User: The target is an alpha/beta fold hydrolase from Burkholderiales.

Target sequence: MSTLVFSHANSYPAGCYRLIFDAWRAAGHQVHALEKYGHDPQHPVSSNWPHLVSQLLRYVDEVVQPREPVYLVGHSLGGLLSLMAAARRPQQVRGVLMLDSPYIRGWRAGFVAFGKLSGRIHRQPPASIAQERRQHWPDRATLEAHFRSKALFQAWDLRVLQDYLDCGFEPDPERGGLRLAFRREVEAAVYATLPHALTRATRGLCVPRAFIAGTHSREMRMGGIEATRRFVGPLYREIEGSHLFPFEHPEATAALALQLLKELAERPQTAG

Starting binder: MSELERLKDEFWKEALEVADEMDKLMKELESGEVDEDYGERLRKVARRGLGFIYFIVGEPADMDEEFLRKFLKKVE

This is the structural model for those sequences.
């Protein structure tokens, strides 16, 4: 039995992962997840996400209060936060499992740094699109029809879509109906502040790590499969799906994650 | 396949081709064995743009047709 602390992808609150959490709990793990990063004024979104990493670590210290080092598991944004948290507090982290979180380095990191320095990253997609995202729907039926019409969501397990509709939206007290629970300004800020210094942040990191990549993940191909495989080492696996494979294939994701957590537990927490 | 999904496929196809070319250019530069057409290849990458790198942690749910059409027209 181990303590797992899960961190979500951008714009998808932790409630979207319920089926995966249920499978991990059924396997005997304690599972904790911060519901929405960047929604606490004490932890704003900023370049390289240092305050989001602090938000994760504060959640571990104050809410989880573990008696043993934890496993950090994260999807996309959440995998990078988990990795940086492990680098900052290696003695509190037994292992890191990343779900489709590209390890950005080289010219890609340089281009991200330039985009942030010049301000261009704010004025271009995906940040610029997220900033203009629809925020309100008159009722649940309209909301559901909206997301079911989009190809991105049509690939999802229908139960996961229902979880997203449940946790990603809330009553709108001013207009009636439903509004985004994950504020679009936070989503946009995450896209505009991508980390560019991961190689420095993870220098000398000895915490064991594992990785699941979607076979159709364009984000992994764009972000650098080779660099990610080299950084992760032998516990790199693939699963059928896109960047959003946890939502497309929750049971298969949960099962492969459990296998990798078991393999992480068998690796020595050496040394340094 | 919807028109929006077709445009997304074309966008990602172009993005991946540009990323692959940039990887090759960087490897040539690091090795010191650049081709005589290196400058022109680099200019082509610059004209097509590298802004797709900003999608490394996913795409927005409301990625719209207008953006995709403008992007694809730009790379023609």
């Amino acid at each position: 039995m181990s303590t797992l602390v899960f961190s979500h992808a951008n714009s998808y609150p932790a409630g979207c992962y319920r089926l995966i959490f249920d499978a991990w709990r059924a396997a005997g793990h304690q599972v904790h997840a911060l519901e929405k990063y960047g929604h606490d004024p004490q932890h704003p979104v900023s370049s390289n996400w240092p305050h989001l990493v602090s938000q994760l670590l504060r959640y571990v210290d104050e809410v989880v209060q573990p008696r043993e080092p934890v496993y950090l598991v994260g999807h996309s944004l959440g995998g990078l936060l988990s990795l940086m948290a492990a680098a900052r507090r290696p003695q509190q982290v037994r292992g890191v499992l990343m779900l489709d979180s590209p390890y950005i380095r080289g010219w890609r990191a340089g281009f991200v740094a330039f985009g942030k320095l010049s301000g261009r990253i704010h004025r271009q997609p995906p940040a610029s699109i997220a900033q203009e995202r629809r925020q309100h729907w008159p009722d649940r039926a309209t909301l559901e029809a909206h997301f079911r019409s989009k190809a991105l969501f049509q690939a999802w397990d229908l139960r996961v879509l229902q979880d997203y509709l449940d946790c990603g939206f809330e009553p709108d007290p001013e207009r009636g109906g439903l509004r985004l629970a994950f504020r679009r300004e936070v989503e946009a800020a995450v896209y505009a502040t991508l980390p560019h210094a991961l190689t420095r942040a993870t220098r000398g990191l000895c915490v064991p790590r594992a990785f699941i990549a979607g076979t159709h993940s364009r984000e992994m191909r764009m972000g650098g499969i080779e660099a990610t495989r080299r950084f992760v080492g032998p516990l790199y696996r693939e699963i059928e799906g896109s960047h959003l494979f946890p939502f497309e294939h929750p049971e298969a994701t949960a099962a492969l994650a459990l296998q990798l957590l078991k393999e992480l537990a068998e690796r020595p927490q050496t040394a340094g | 396949m919807s028109e929006l999904e077709r445009l997304k496929d074309e966008f990602w196809k172009e993005a991946l081709e540009v990323a692959d070319e940039m990887d090759k250019l960087m490897k040539e530069l690091e090795s010191g064995e650049v081709d005589e057409d290196y400058g022109e290849r680099l200019r082509k990458v610059a004209r097509r743009g590298l802004g797709f790198i900003y999608f490394i942690v996913g795409e927005p749910a409301d990625m719209d047709e207008e953006f995709l059409r403008k992007f694809l027209k730009k790379v023609e």

All structures and outcomes here are computed predictions, with nothing measured in a lab.

Is Asp23Glu/Phe52Met/Gly58Thr a predicted upgrade? The binder's Asp23 bonds to target Trp107 and Arg108, Phe52 rests on target Met222, and loop residue Gly58 makes little contact.

Expert: No, a large downgrade. Glu23 keeps both bonds, but Met52 only grazes Met222, and Thr58 meets target Tyr191 while binder Val57 loses it. Threonine may crowd the loop.

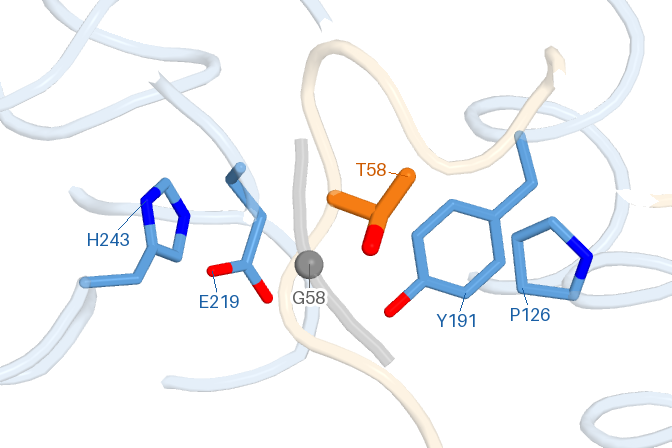
Gly58Thr near Tyr191 and His243, with old side chains gray, new ones orange and target residues blue. Each close-up shows one of several predicted models, with close polar atoms joined by dashes; only those that persist from model to model count as bonds in the text.

User: Is Asp9Glu/Leu16Val/Ala61Glu modelled to bind worse than the start? Asp9 pairs with target Arg218, Leu16 touches Arg221, and Ala61 touches Phe153.

Expert: No, better, and it becomes the parent sequence. Glu9 has no steady partner here, while Val16 touches both arginines. Glu61 forms salt bridges with target Arg133 and Lys150 and a hydrogen bond to His146. Placing an acid in this positive patch probably explains the gain, though it is not isolated.

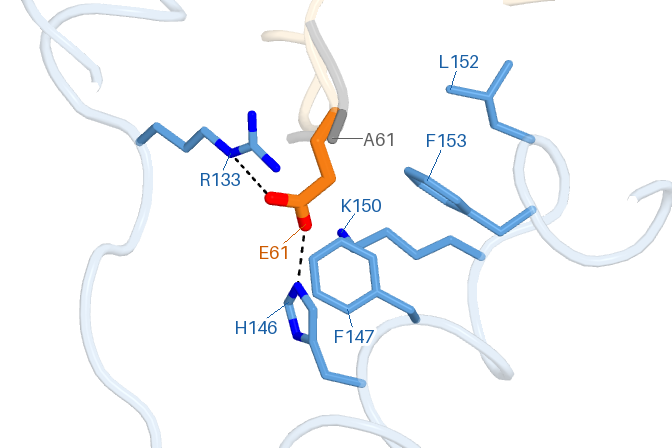
Ala61Glu with target Arg133, His146 and Lys150.

User: Should Asp20Glu/Leu50Phe/Val57Phe keep, gain or lose predicted binding? Asp20 pairs with target Arg221, Leu50 lies against Trp107 and Phe111, and Val57 contacts Ser76, Tyr191 and Leu194.

Expert: Likely to keep it, so the parent sequence stays. Glu20 retains the salt bridge and Phe50 loses Trp107. Phe57 reaches a greasy target pocket including Trp49, Leu80 and Ile104, but gives up a backbone hydrogen bond to Ser76. Gains and losses may cancel.

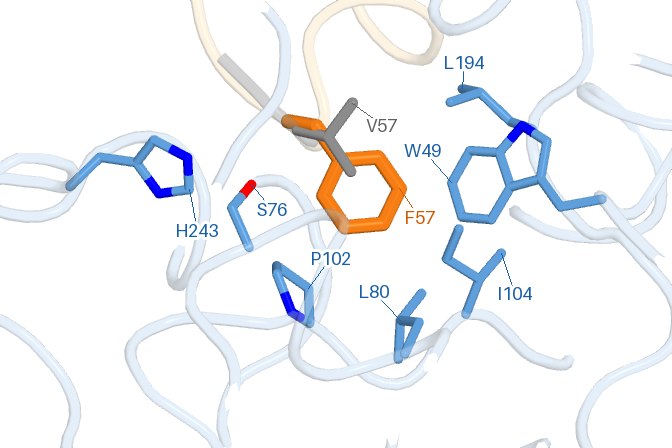
Val57Phe with target Trp49, Leu80 and Ile104.

User: What is the net effect of Gly51Met/Tyr54Pro/Val57Phe? Gly51 grazes the target, Tyr54 touches its Phe111, Gly115, Ile121 and Gln124, and Val57 sits as before.

Expert: A predicted net gain, giving a new parent sequence. Met51 makes little contact, Pro54 rests on target Ile121 and Pro126, and Phe57 occupies the pocket, now also reaching Leu77. Since Phe57 brought no gain in its earlier company, its partners seem to matter. Proline may stiffen the loop in a useful shape.

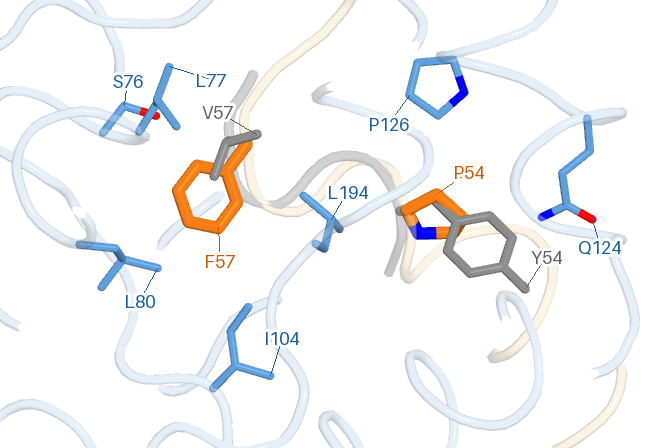
Val57Phe and Tyr54Pro with target Leu77, Leu80 and Pro126.

User: Explain whether Glu3Lys/Asp20Glu/Ala46Ser gains or loses modelled affinity. Glu3 has no steady partner, Asp20 pairs with target Arg221, and Ala46 touches Phe111.

Expert: Neither; predicted affinity is conserved, and the mutations are not kept. Lys3 remains unpaired, while Glu20 and Ser46 preserve the old contacts, probably because charge or small size is retained.

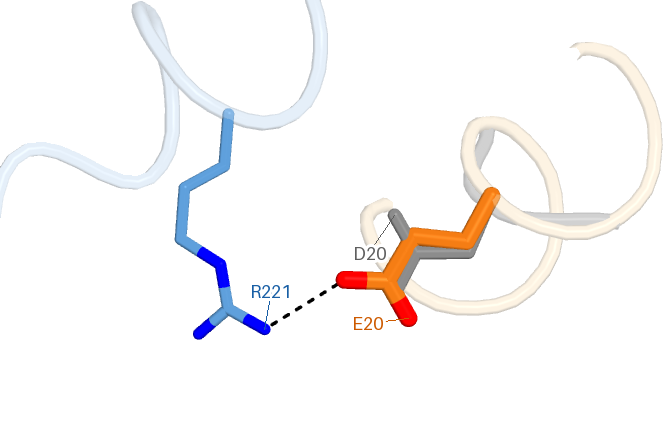
Asp20Glu beside target Arg221.

User: Estimate whether Val16Leu/Pro54Tyr/Phe57Ile improves, impairs or maintains binding. Val16 touches target Arg218 and Arg221, Pro54 touches Ile121 and Pro126, and Phe57 holds the pocket.

Expert: It is predicted to maintain it, leaving the parent sequence in place. Leu16 adds target Met222, and Tyr54 contacts Gly115, Ile121 and Gln124. Ile57 covers less of the pocket but makes backbone hydrogen bonds to Ser76 and His243, which may compensate. Neither Pro54 nor Phe57 appears indispensable.

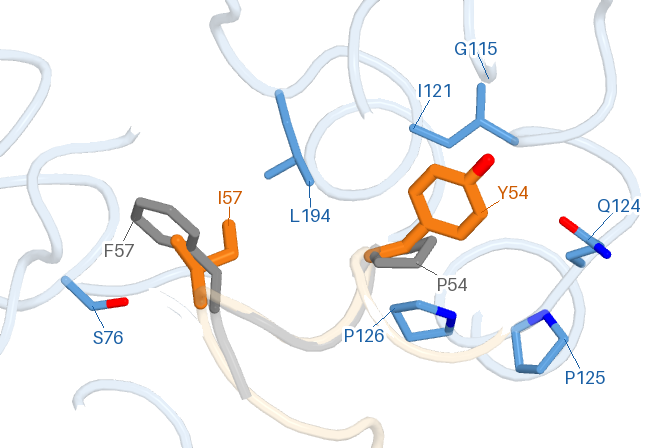
Phe57Ile and Pro54Tyr with target Ser76, Ile121 and Leu194.

User: Is Ala19Val/Ile56Val/Asp62Leu an expected upgrade? Ala19 touches target Trp107 and Met222, Ile56 touches Pro102, Ile104, Met222 and Gly223, and Asp62 bonds to Lys150 and the Arg134 backbone.

Expert: No, a downgrade. Val19 keeps its partners, but the shorter Val56 misses Pro102, and Leu62 trades both polar bonds for contact with target Glu132. Either loss could be responsible.

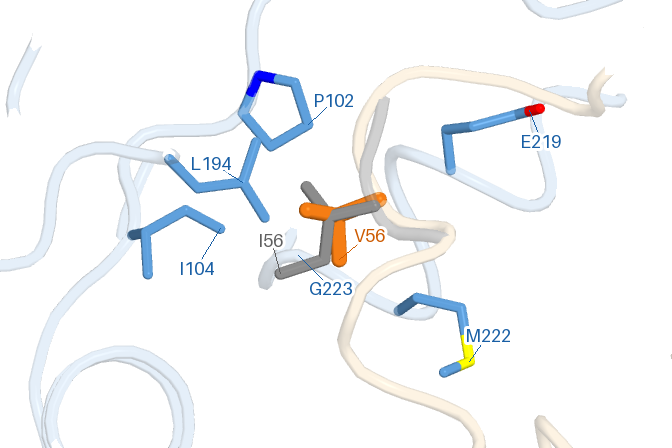
Ile56Val with target Pro102, Ile104 and Met222.

User: Is Val16Ala/Pro54Ser/Phe55Met a worse predicted binder than the parent sequence? Val16 lies against target Arg218 and Arg221, Pro54 against Ile121 and Pro126, and Phe55 against Pro125 and Pro126.

Expert: Yes, it is worse. Met55 keeps both prolines, but Ala16 loses Arg218 and Ser54 only skims the surface. The smaller side chains probably bury too little.

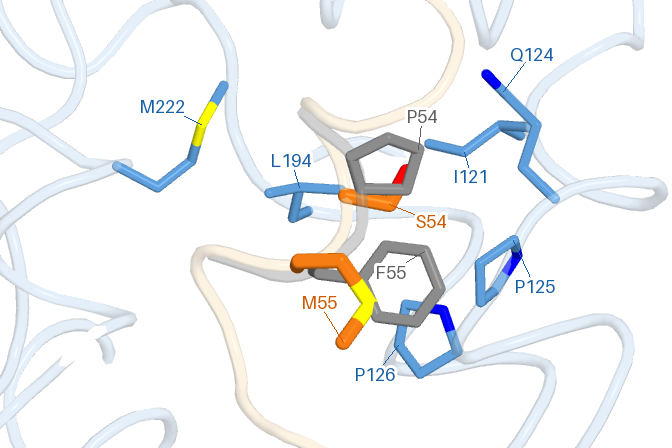
Pro54Ser and Phe55Met with target Ile121, Pro125 and Pro126.

User: Is Trp12Asp/Ile53Lys/Phe71Val expected to keep, gain or lose binding? Trp12 covers target Arg218, Glu219 and Met222, Ile53 meets Trp107, Arg108 and Phe111, and Phe71 touches Pro125.

Expert: Likely to lose a great deal. The model finds no reliable placement for the binder, so new contacts cannot be read. Putting charges at two hydrophobic contacts, one beside the positive Arg108, is a plausible cause.

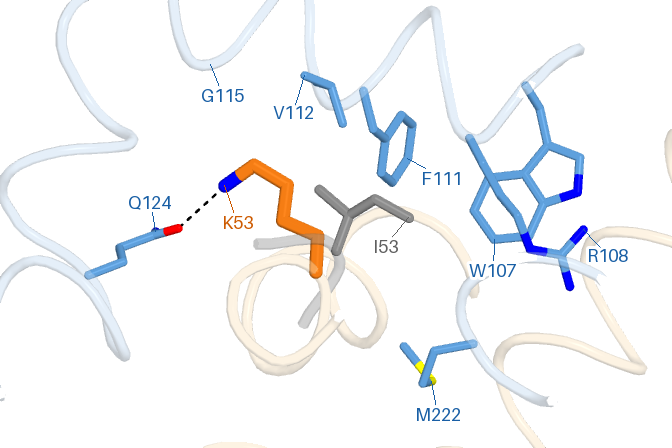
Ile53Lys with target Trp107, Arg108 and Phe111.

User: What net effect does Glu9Asp/Asp23Gln/Phe71Met have? In the parent sequence, Glu9 now pairs with target Arg218, Asp23 bonds to Trp107 and Arg108, and Phe71 rests on Pro125.

Expert: A large net loss in predicted binding. Asp9 keeps its salt bridge. Neutral Gln23 keeps the Trp107 hydrogen bond but cannot form a salt bridge to Arg108, and Met71 lets go of Pro125. Both may contribute.

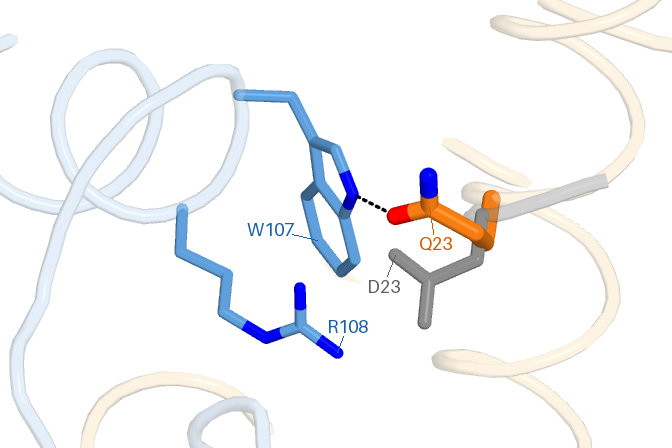
Asp23Gln with target Trp107 and Arg108.

User: Does Met22Leu/Asp23Phe/Phe57Tyr gain or lose predicted affinity? Met22 touches target Trp107 and Phe111, Asp23 makes its two bonds, and Phe57 sits in the pocket.

Expert: It is predicted to lose affinity sharply. Leu22 keeps its contacts, but Phe23 forfeits both bonds. Tyr57 loses target Trp49, Ser76 and Leu77, perhaps because its hydroxyl suits the greasy pocket poorly.

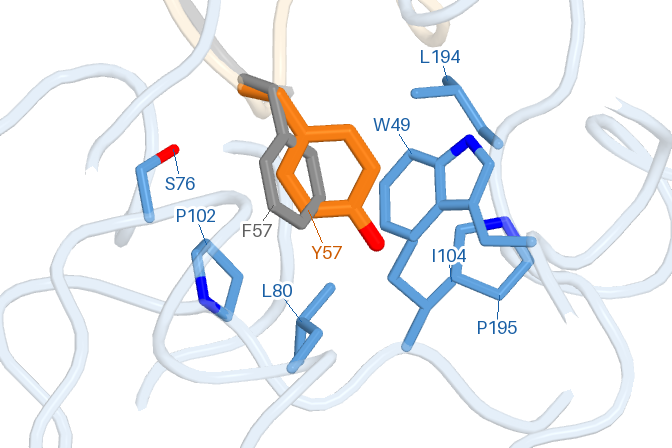
Phe57Tyr with target Trp49, Leu80 and Leu194.

User: Estimate the effect of Asp23Val/Ala46Tyr/Leu50Phe. Asp23 bonds to target Trp107 and Arg108, Ala46 touches Phe111, and Leu50 contacts Phe111, Phe114 and Gln124.

Expert: It likely impairs modelled binding severely. Tyr46 still touches Phe111 and Phe50 adds target Gly115 and Arg120, but Val23 merely leans on Trp107. Phe50 was tolerated earlier, so the lost bonds at 23 or the bulk at 46 seem likelier causes.

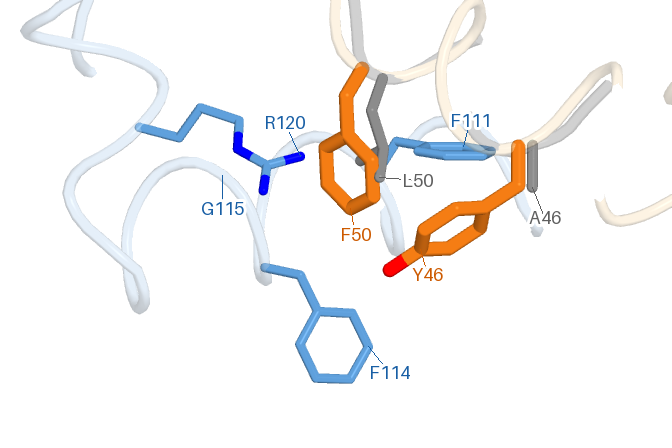
Leu50Phe and Ala46Tyr with target Phe111, Phe114 and Arg120.

User: Is Ala46Pro/Phe55Tyr/Asp62Lys a predicted upgrade? Ala46 touches target Phe111, Phe55 covers Pro125 and Pro126, and Asp62 contacts Arg133, Arg134 and Lys150.

Expert: No, a large downgrade. Pro46 hardly reaches Phe111 and may distort the binder's second helix, while Tyr55 has no steady contact. Lys62 finds target Ser11 and Glu187 but sits near Arg133, where like charges probably repel.

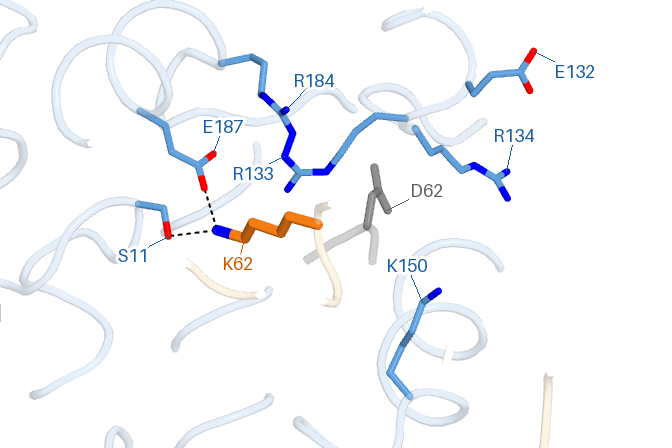
Asp62Lys with target Arg133, Lys150 and Glu187.

User: Is Ala46Trp/Met63Leu/Phe67Leu modelled to bind worse than the parent sequence? Ala46 touches target Phe111, Met63 grazes Ile129, and Phe67 spans Pro125 and Ile129.

Expert: Yes, it is worse. Trp46 makes only glancing contact despite its size, Leu63 changes little, and Leu67 loses Pro125. Poorer packing at 46 or 67 may explain it.

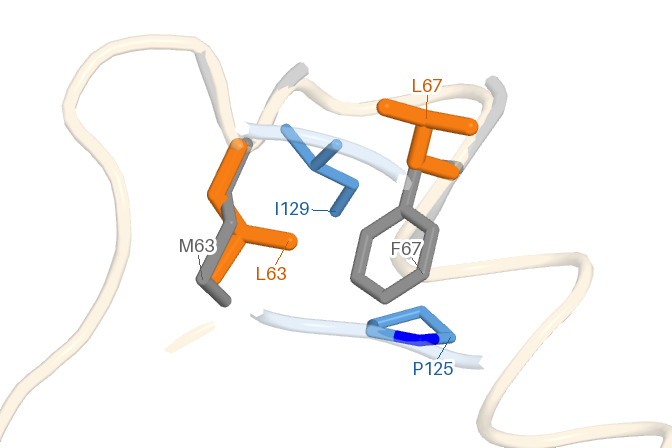
Phe67Leu and Met63Leu with target Pro125 and Ile129.

User: Which design comes out best, and what does this target want?

Expert: The best carries Asp9Glu/Leu16Val/Gly51Met/Tyr54Pro/Val57Phe/Ala61Glu and is predicted to bind far better than the start, with a confidently modelled interface.

Final binder: MSELERLKEEFWKEAVEVADEMDKLMKELESGEVDEDYGERLRKVARRGLMFIPFIFGEPEDMDEEFLRKFLKKVE

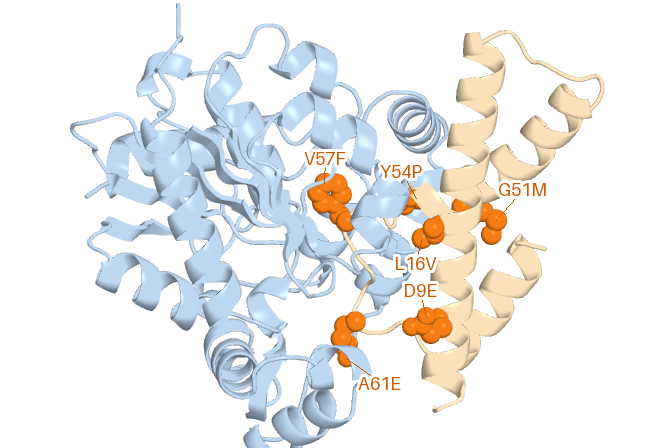
The final complex, with the target pale blue, the binder pale orange and changed side chains as orange spheres.

Mutations always came in threes, so preferences at single positions are inferences. The predictions favor acids facing the target's positive residues: binder Glu61 and Asp62 at Arg133 and Lys150, Asp23 at Arg108, and acids at 9 and 20 for Arg218 and Arg221. Every design replacing Asp23 fares far worse, even one with glutamate, whose retained contacts do not explain the drop.

They also favor hydrophobic packing: binder Trp12 on target Met222, Ile53 on Trp107 and Phe111, Ile56 on Ile104, and phenylalanines at 55, 67 and 71 around Pro125. The pocket by target Trp49 and Leu194 accepts Phe or Ile at 57, alongside Pro or Tyr at 54 respectively.

The predictions suggest keeping position 46 small and Gly58 unchanged, and avoiding charges at 12 and 53, loss of the acid at 62, and tyrosine at 55 or 57.